Side-chain recognition between a minibinder and a Globodera BTB domain protein

The target is a BTB domain-containing protein from Globodera, a genus of plant-parasitic nematodes, and the sequence used may be just one domain of it. The site is a largely helical surface toward its C-terminal end, where nonpolar side chains lie among a few charged ones.

Target sequence: MSRPNSLVERMKYLLDTGDGADVNFLVGQGDENELLPAHKAILIAASDVFTAMFRFDAENAKAAAAAAAGTAKEVGPVVITDMEVGVFKAMLNFIYADDLRGLNGGNAIAVLYAANKYNVSGLIKACVDFPKGELSNVFVAFDKTRFLGKEVGQIVIKTK

Starting binder: NIMEFIKKIYNKIKDPLGRLIFLVIVARSLLFLAKKYRDNPEIYEYIENVMYELREFVEEVLKQ

The predicted pose of the binder on its target:
């Protein structure tokens, strides 16, 4: 498999493969959990919450290394139980690649929760802007219905 | 009237994003009905009036 040529594709390659991952998230509500590998440097760039989280991890890793003297204490995954796996994945896709394709009317509230929790400001804005764009698209589509009268007879469209 | 009912439901929704998603659902429903009834001018005109009132309400709430 050839290396991806664009920044976006290279970031998606890292997320999809977990290559070079240095953190794992165990994400899910109820009985379904999924382990998601990720990259601290990328998360830190997107989120002060992840920055603070991984500062504590660095301090704990120093203490563990000093205590273990060559025995690495297994660092367990970061457990996330307050959102569905798909919601967390949608946030990661945005963080890594500005990818909003997973955002829709069915998950926008849940994705906004994740964006607020991790202070991902671009995603917060995207979630708030999403329904505004959809409303605009509907109003434009509705305006087009008023100009179809010739094909079905002369429909008089009155302006209010 | 229908617009008063829409506003009543809108005001009962506490989550601001949920309010906007509700408006998207209403707008899409009106668009669907407008397409369905475009061959019936009396019904279409009624739908058109509700859509204009909805559009005005959307503009008002987005200013806040």
């Amino acid at each position: 498999m050839s290396r991806p040529n664009s920044l976006v594709e290279r970031m998606k390659y890292l997320l999809d493969t977990g290559d070079g991952a240095d953190v794992n998230f165990l994400v899910g509500q109820g009985d379904e959990n999924e382990l998601l590998p990720a990259h601290k440097a990328i998360l830190i760039a997107a989120s002060d919450v992840f920055t603070a989280m991984f500062r504590f991890d660095a301090e704990n890793a120093k203490a563990a290394a000093a205590a273990a003297a060559g025995t690495a204490k297994e660092v367990g995954p970061v457990v996330i139980t307050d959102m569905e796996v798909g919601v967390f994945k949608a946030m990661l896709n945005f963080i890594y690649a500005d990818d909003l394709r997973g955002l829709n009317g069915g998950n926008a509230i849940a994705v906004l929760y994740a964006a607020n929790k991790y202070n991902v400001s671009g995603l917060i804005k995207a979630c708030v802007d999403f329904p505004k764009g959809e409303l605009s698209n509907v109003f434009v589509a509705f305006d087009k219905t008023r100009f179809l009268g010739k094909e079905v007879g002369q429909i008089v469209i009155k302006t209010k | 009237n229908i617009m008063e009912f829409i506003k009543k439901i809108y005001n009962k929704i506490k989550d601001p994003l949920g309010r906007l998603i509700f408006l998207v659902i209403v707008a899409r429903s009106l668009l669907f009905l407008a397409k369905k009834y475009r061959d019936n001018p009396e019904i279409y005109e009624y739908i058109e009036n509700v859509m204009y009132e909805l559009r005005e309400f959307v503009e008002e709430v987005l200013k806040q």

The binder has 64 residues in two helices, so every residue numbered above 100 here belongs to the target. Helix 1 lays Leu17, Val24 and Leu31, among others, along a track running from the target's Ile109 past Pro131 to Phe142. Helix 2 covers the target's Leu135 and Phe139 and forms salt bridges with its Asp143 and Arg146.

All structures and binding effects described here are computed, not measured. Each variant is built on, and compared with, the best design so far, called the template.

1. Checked in silico, D39N looks like a wash. The binder's Asp39 sits in a loop and only grazes the target's Val152, while the neutral Asn makes no lasting contact. The charge seems to matter little at this edge of the site, and the template stands.

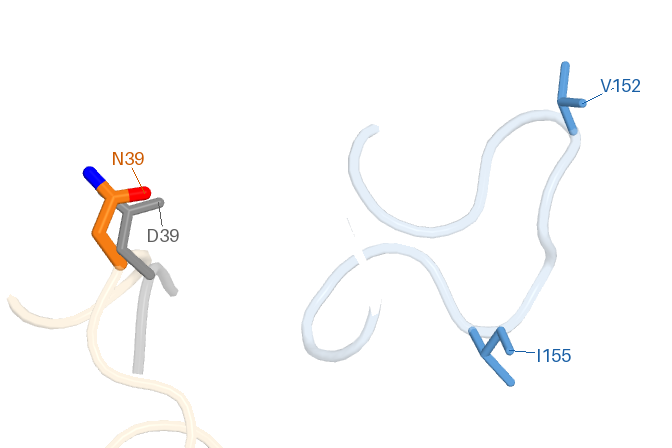
D39N near the target's Val152 and Ile155, with the old side chain in gray, the new one in orange and target residues in blue. Each close-up shows one of several predicted models, with close polar atoms joined by dashes; only those that persist from model to model count as bonds in the text.

2. Variant V58N gives a predicted loss in affinity. Val58, on helix 2, rests against the target's Leu135 and Phe139, whereas Asn reaches only Leu135. The likely cost is weaker packing combined with a polar amide placed on a nonpolar patch. Val58 stays.

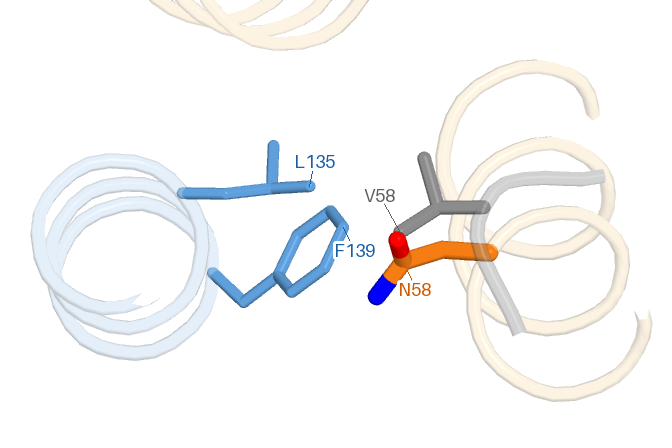
V58N with the target's Leu135 and Phe139.

3. Following D39Q, the modelled complex shows essentially unchanged binding. Gln is longer than Asp and uncharged, yet it brushes the target's Val152 just as lightly. Neither amide finds a useful partner from this loop position, and Asp39 remains.

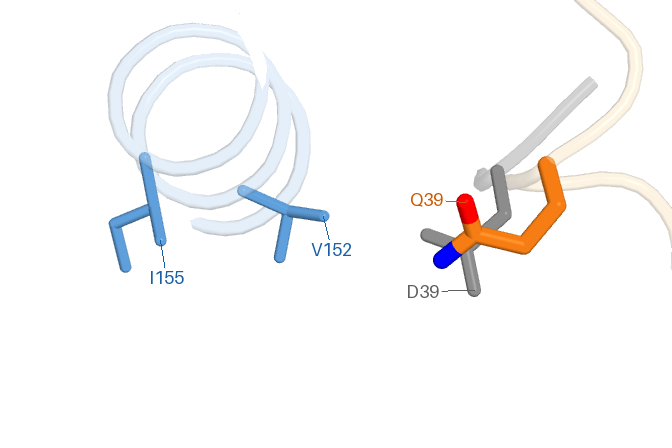
D39Q with the target's Val152 and Ile155.

4. The binder bearing R38S is predicted to hold the target about as well as the template. In the loop, Arg38 scarcely meets the target's Leu148, while the small Ser settles against it. The binder's Ala34 also gains contact with Thr145, and its Ile47 with Phe142. These additions bring no clear benefit, so the swap is left behind.

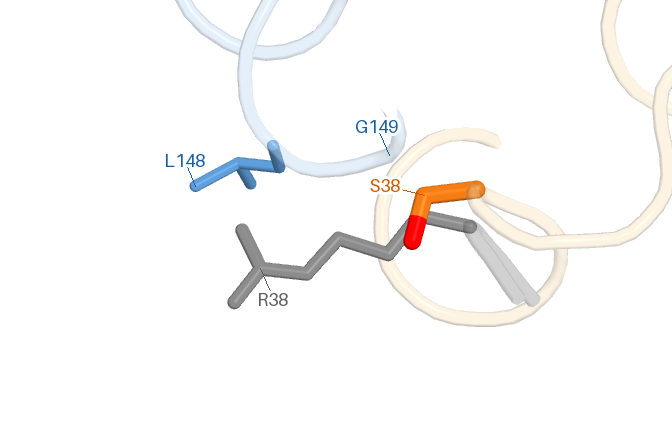
R38S with the target's Leu148 and Gly149.

5. By computation, D15G makes little difference. Asp15, in helix 1, skims the target's Ile109, and Gly has no steady contact at all. An acid beside a nonpolar residue presumably contributes little that could be lost. The template is unchanged.

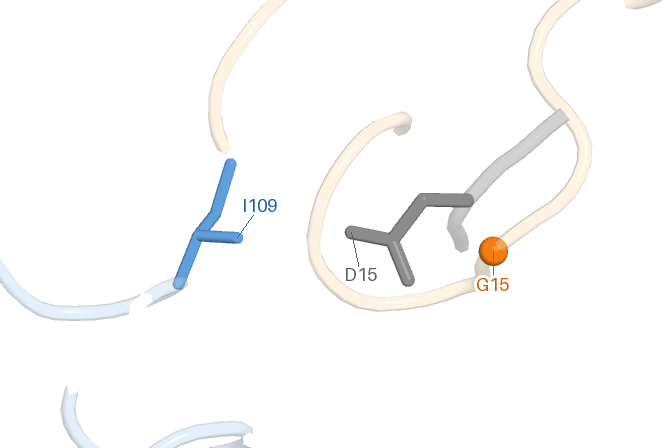
D15G with the target's Ile109.

6. Variant L31P brings a large predicted loss in affinity. Leu31, on helix 1, fits against the target's Val138, Ala141 and Phe142; with Pro there, the binder can no longer be placed on the target with confidence. Proline lacks both leucine's reach and the backbone NH that a helix needs, so the swap probably harms packing and helix shape together. It is discarded.

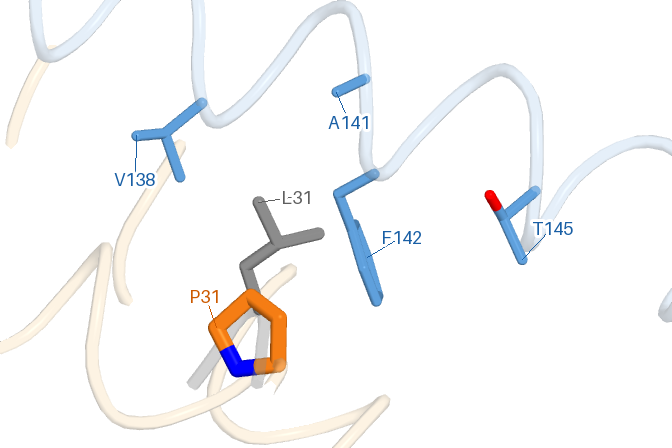
L31P with the target's Val138, Ala141, Phe142 and Thr145.

7. Following R28K, the complex shows improved binding in the prediction. Arg28, on helix 1, forms a salt bridge with the target's Glu134. Lys preserves that bridge and also lies against Val138. Its slimmer side chain appears to suit a spot where an acid adjoins a nonpolar surface, serving one with its tip and the other with its methylene groups. This variant becomes the template.

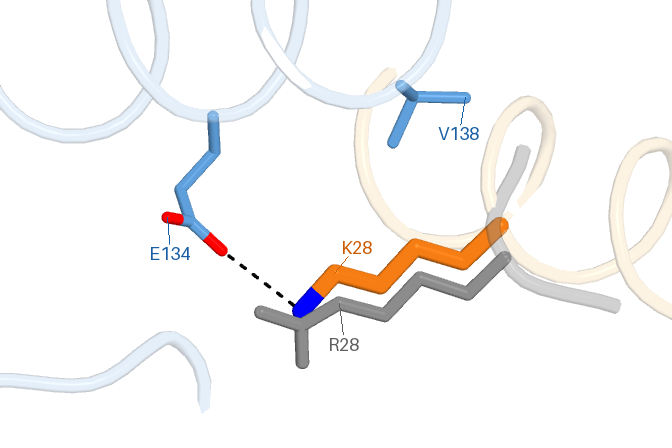
R28K with the target's Glu134 and Val138.

8. The binder bearing V24L is expected to bind about as well as the template. Val24, in helix 1, touches the target's Pro131, Glu134 and Leu135. Leu holds on to the last two but loses Pro131. The larger side chain seems to be accommodated without improving the fit, and Val24 is retained.

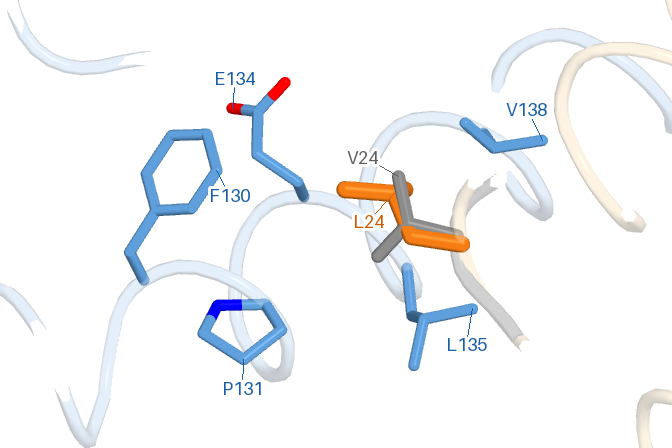
V24L with the target's Phe130, Pro131, Glu134, Leu135 and Val138.

9. In the model, N1S looks neutral. Neither Asn nor Ser at the binder's N-terminus makes a persistent contact with the target, as fits an exchange of small polar residues away from the site. The swap is not adopted.

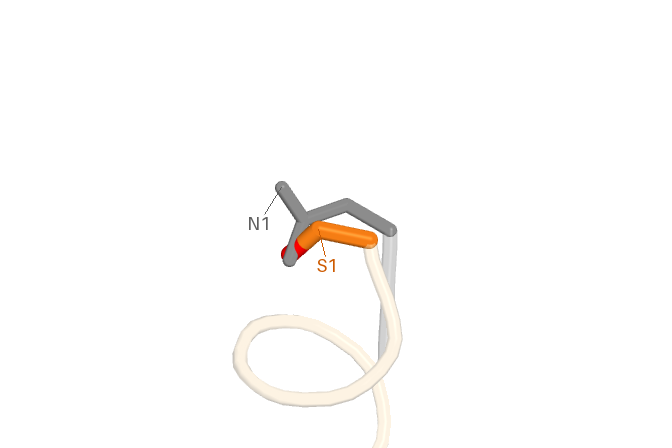
N1S, with no target residue near enough to be drawn.

10. The variant combining G18L and L20I gives a computed drop in affinity. Both swaps lie in helix 1. Leu18 grazes the target's Ile109 as Gly did, and Ile20 meets Pro131 and Lys132 as Leu did. On helix 2, however, Tyr52 loses its hydrogen bond to the target's Arg146, and the binder's Arg55 moves near that same positive residue. A less favorable seating of the binder may be responsible, but neither swap can be singled out, and both are dropped.

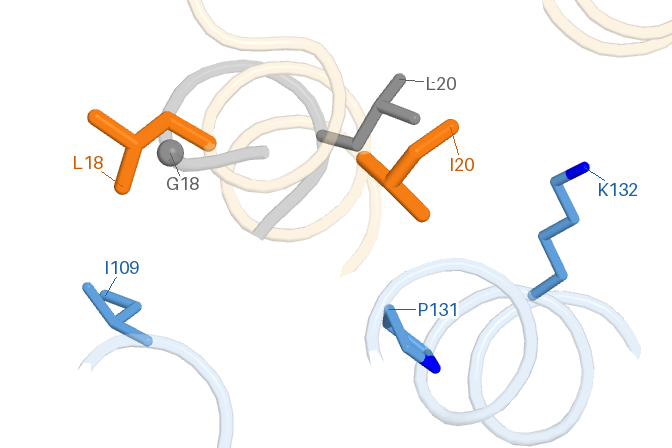
G18L and L20I with the target's Ile109, Pro131 and Lys132.

11. Following I21L, modelled binding improves. Ile21, on helix 1, contacts only the target's Ile109, while Leu reaches Phe130 as well. Elsewhere the binder's Leu17 picks up Ala108 and its Tyr44 picks up Phe142, although Leu20 lets go of Lys132. The two isomers are equal in size, which suggests that shape matters here: leucine branches farther from the backbone, where it can meet the aromatic ring. Leu21 joins Lys28 in the template.

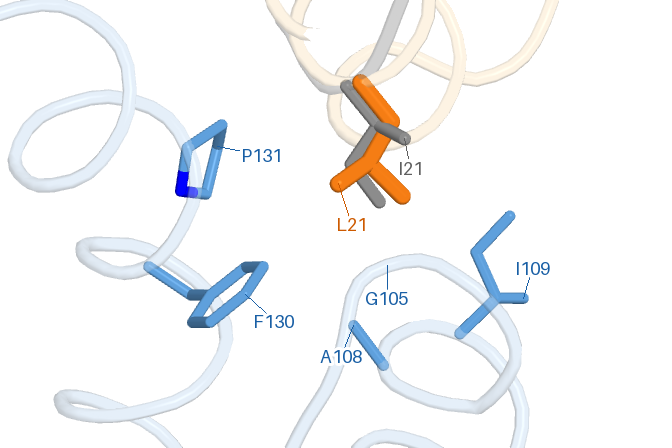
I21L with the target's Gly105, Ala108, Ile109, Phe130 and Pro131.

12. The binder bearing L62E is predicted to grip the target less well than the template. Leu62, near the end of helix 2, leans on the target's Lys132. Glu does the same but forms no salt bridge, despite the opposite charges. It plausibly gives up nonpolar packing against the lysine's stem without an ion pair in return. The template keeps Leu62.

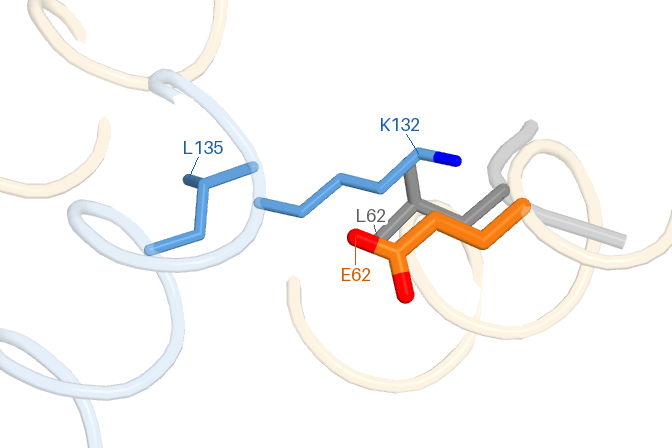
L62E with the target's Lys132 and Leu135.

13. Checked by computation, V58T with L62E looks like a downgrade. Thr58 keeps the target's Phe139 but loses Leu135, and Glu62 still lies against Lys132. The binder's Leu20 gains Lys132 and its Leu21 gains Pro131, while Tyr44 parts from Phe142. As with Asn, a polar residue at 58 holds only part of valine's patch, but L62E is unfavorable alone, so the share due to Thr is uncertain. Neither swap is kept.

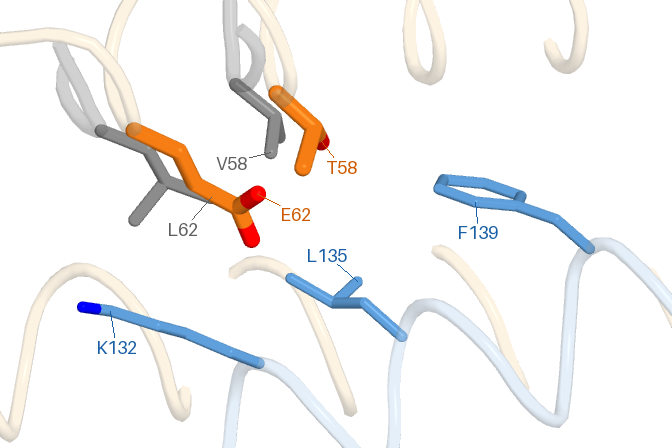
V58T and L62E with the target's Lys132, Leu135 and Phe139.

14. Variant Y46K shows no appreciable change in predicted affinity. Position 46 lies on helix 2, and neither Tyr nor Lys there engages the target steadily. That probably explains why so large a change in chemistry is tolerated. The template stands.

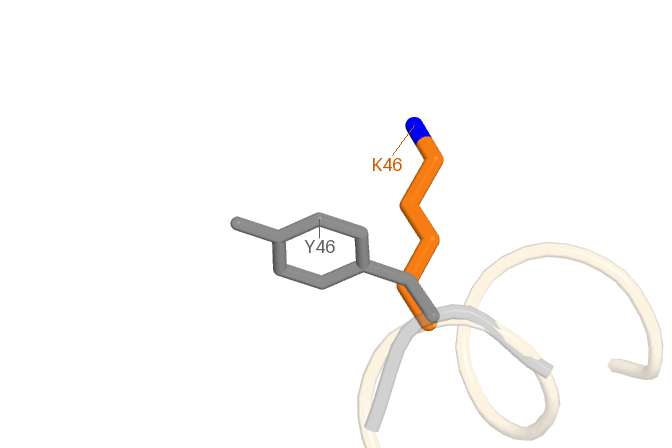
Y46K, with no target residue within drawing range.

15. Following V24L and L62E together, the modelled complex shows impaired binding. Leu24 again misses the target's Pro131, and Glu62 stays on Lys132. The binder's Leu20 gains Lys132, but Leu23 loses Leu135 and Lys28 loses its salt bridge to Glu134. Since V24L was neutral on an earlier template, L62E may account for the decline, though the broken bridge could add to it. The pair is set aside.

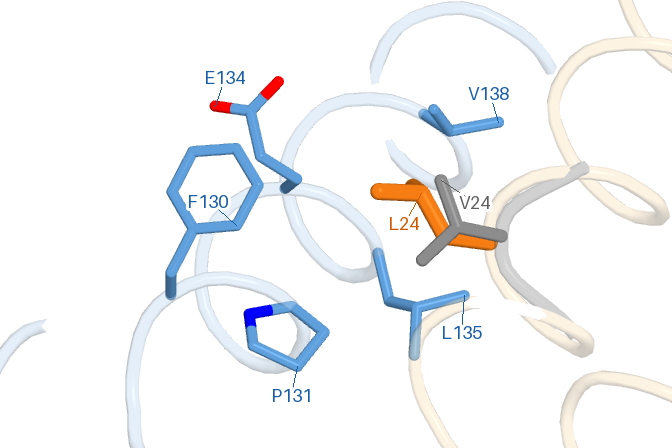
V24L with the target's Phe130, Pro131, Glu134, Leu135 and Val138.

16. The binder bearing P16I and L62E is predicted to bind better than the template. Neither Pro nor Ile at position 16, in helix 1, has a steady target contact, and Glu62 rests on Lys132 as Leu did. The binder's Tyr10, however, now lies against the target's Leu112, Tyr113 and Asn116, while Tyr44 leaves Phe142. Because L62E alone is unfavorable on this same template, the gain points to P16I. Removing the proline may let helix 1 run more regularly and bring its N-terminal turns onto the target. Both swaps are carried forward.

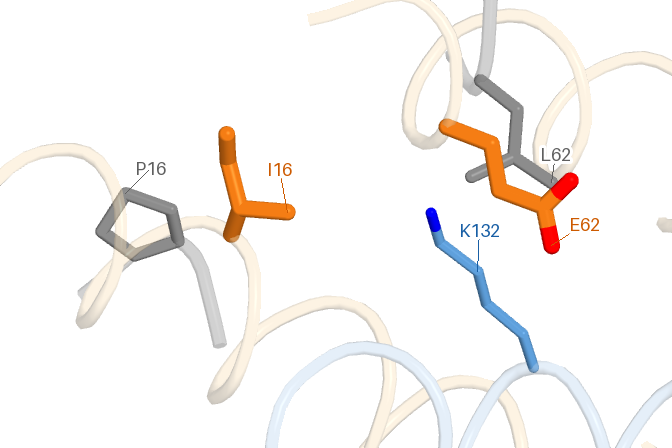
P16I and L62E with the target's Lys132.

The best design overall carries P16I, I21L, R28K and L62E. It is predicted to bind far better than the starting binder, and its modelled interface is a confident one.

Final binder: NIMEFIKKIYNKIKDILGRLLFLVIVAKSLLFLAKKYRDNPEIYEYIENVMYELREFVEEVEKQ

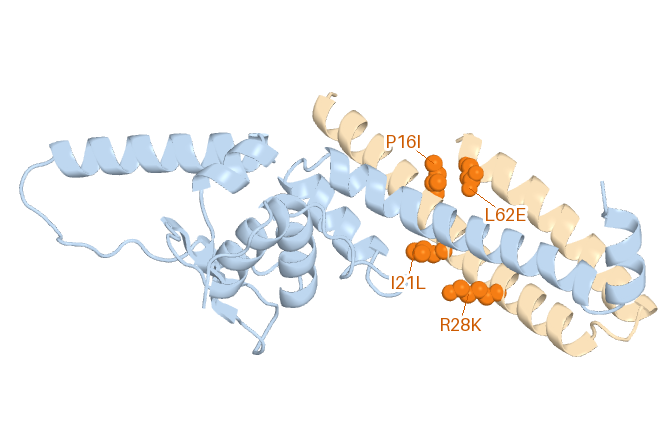
The whole final complex, with the target in pale blue, the binder in pale orange and side chains that differ from the start as orange spheres.

For this target, the predictions favor a long, mostly nonpolar face on helix 1. The binder's Tyr10 covers the target's Leu112, Tyr113 and Asn116; Leu17 and Leu21 fill the region around Ile109 and Pro131, with Leu21 reaching Phe130; and Leu31 covers Val138, Ala141 and Phe142. Position 24 accepts Val or Leu, while position 28 does better with Lys than Arg beside the target's Glu134 and Val138.

On helix 2, the predictions favor nonpolar Val58 against the target's Leu135 and Phe139. The binder's Tyr44, Glu48 and Arg55 supply polar links to Thr145, Arg146 and Asp143, and Met51 lies against Phe139 and Phe142, though none of these four is varied. Binder positions 1, 15, 38, 39 and 46 appear indifferent to the swaps tried.

The models argue against proline at positions 16 and 31 and against a polar side chain at 58. They also give no reason to copy Glu62, which enters the final design alongside P16I: Leu is favored in the direct comparison, and P16I with Leu62 remains untested.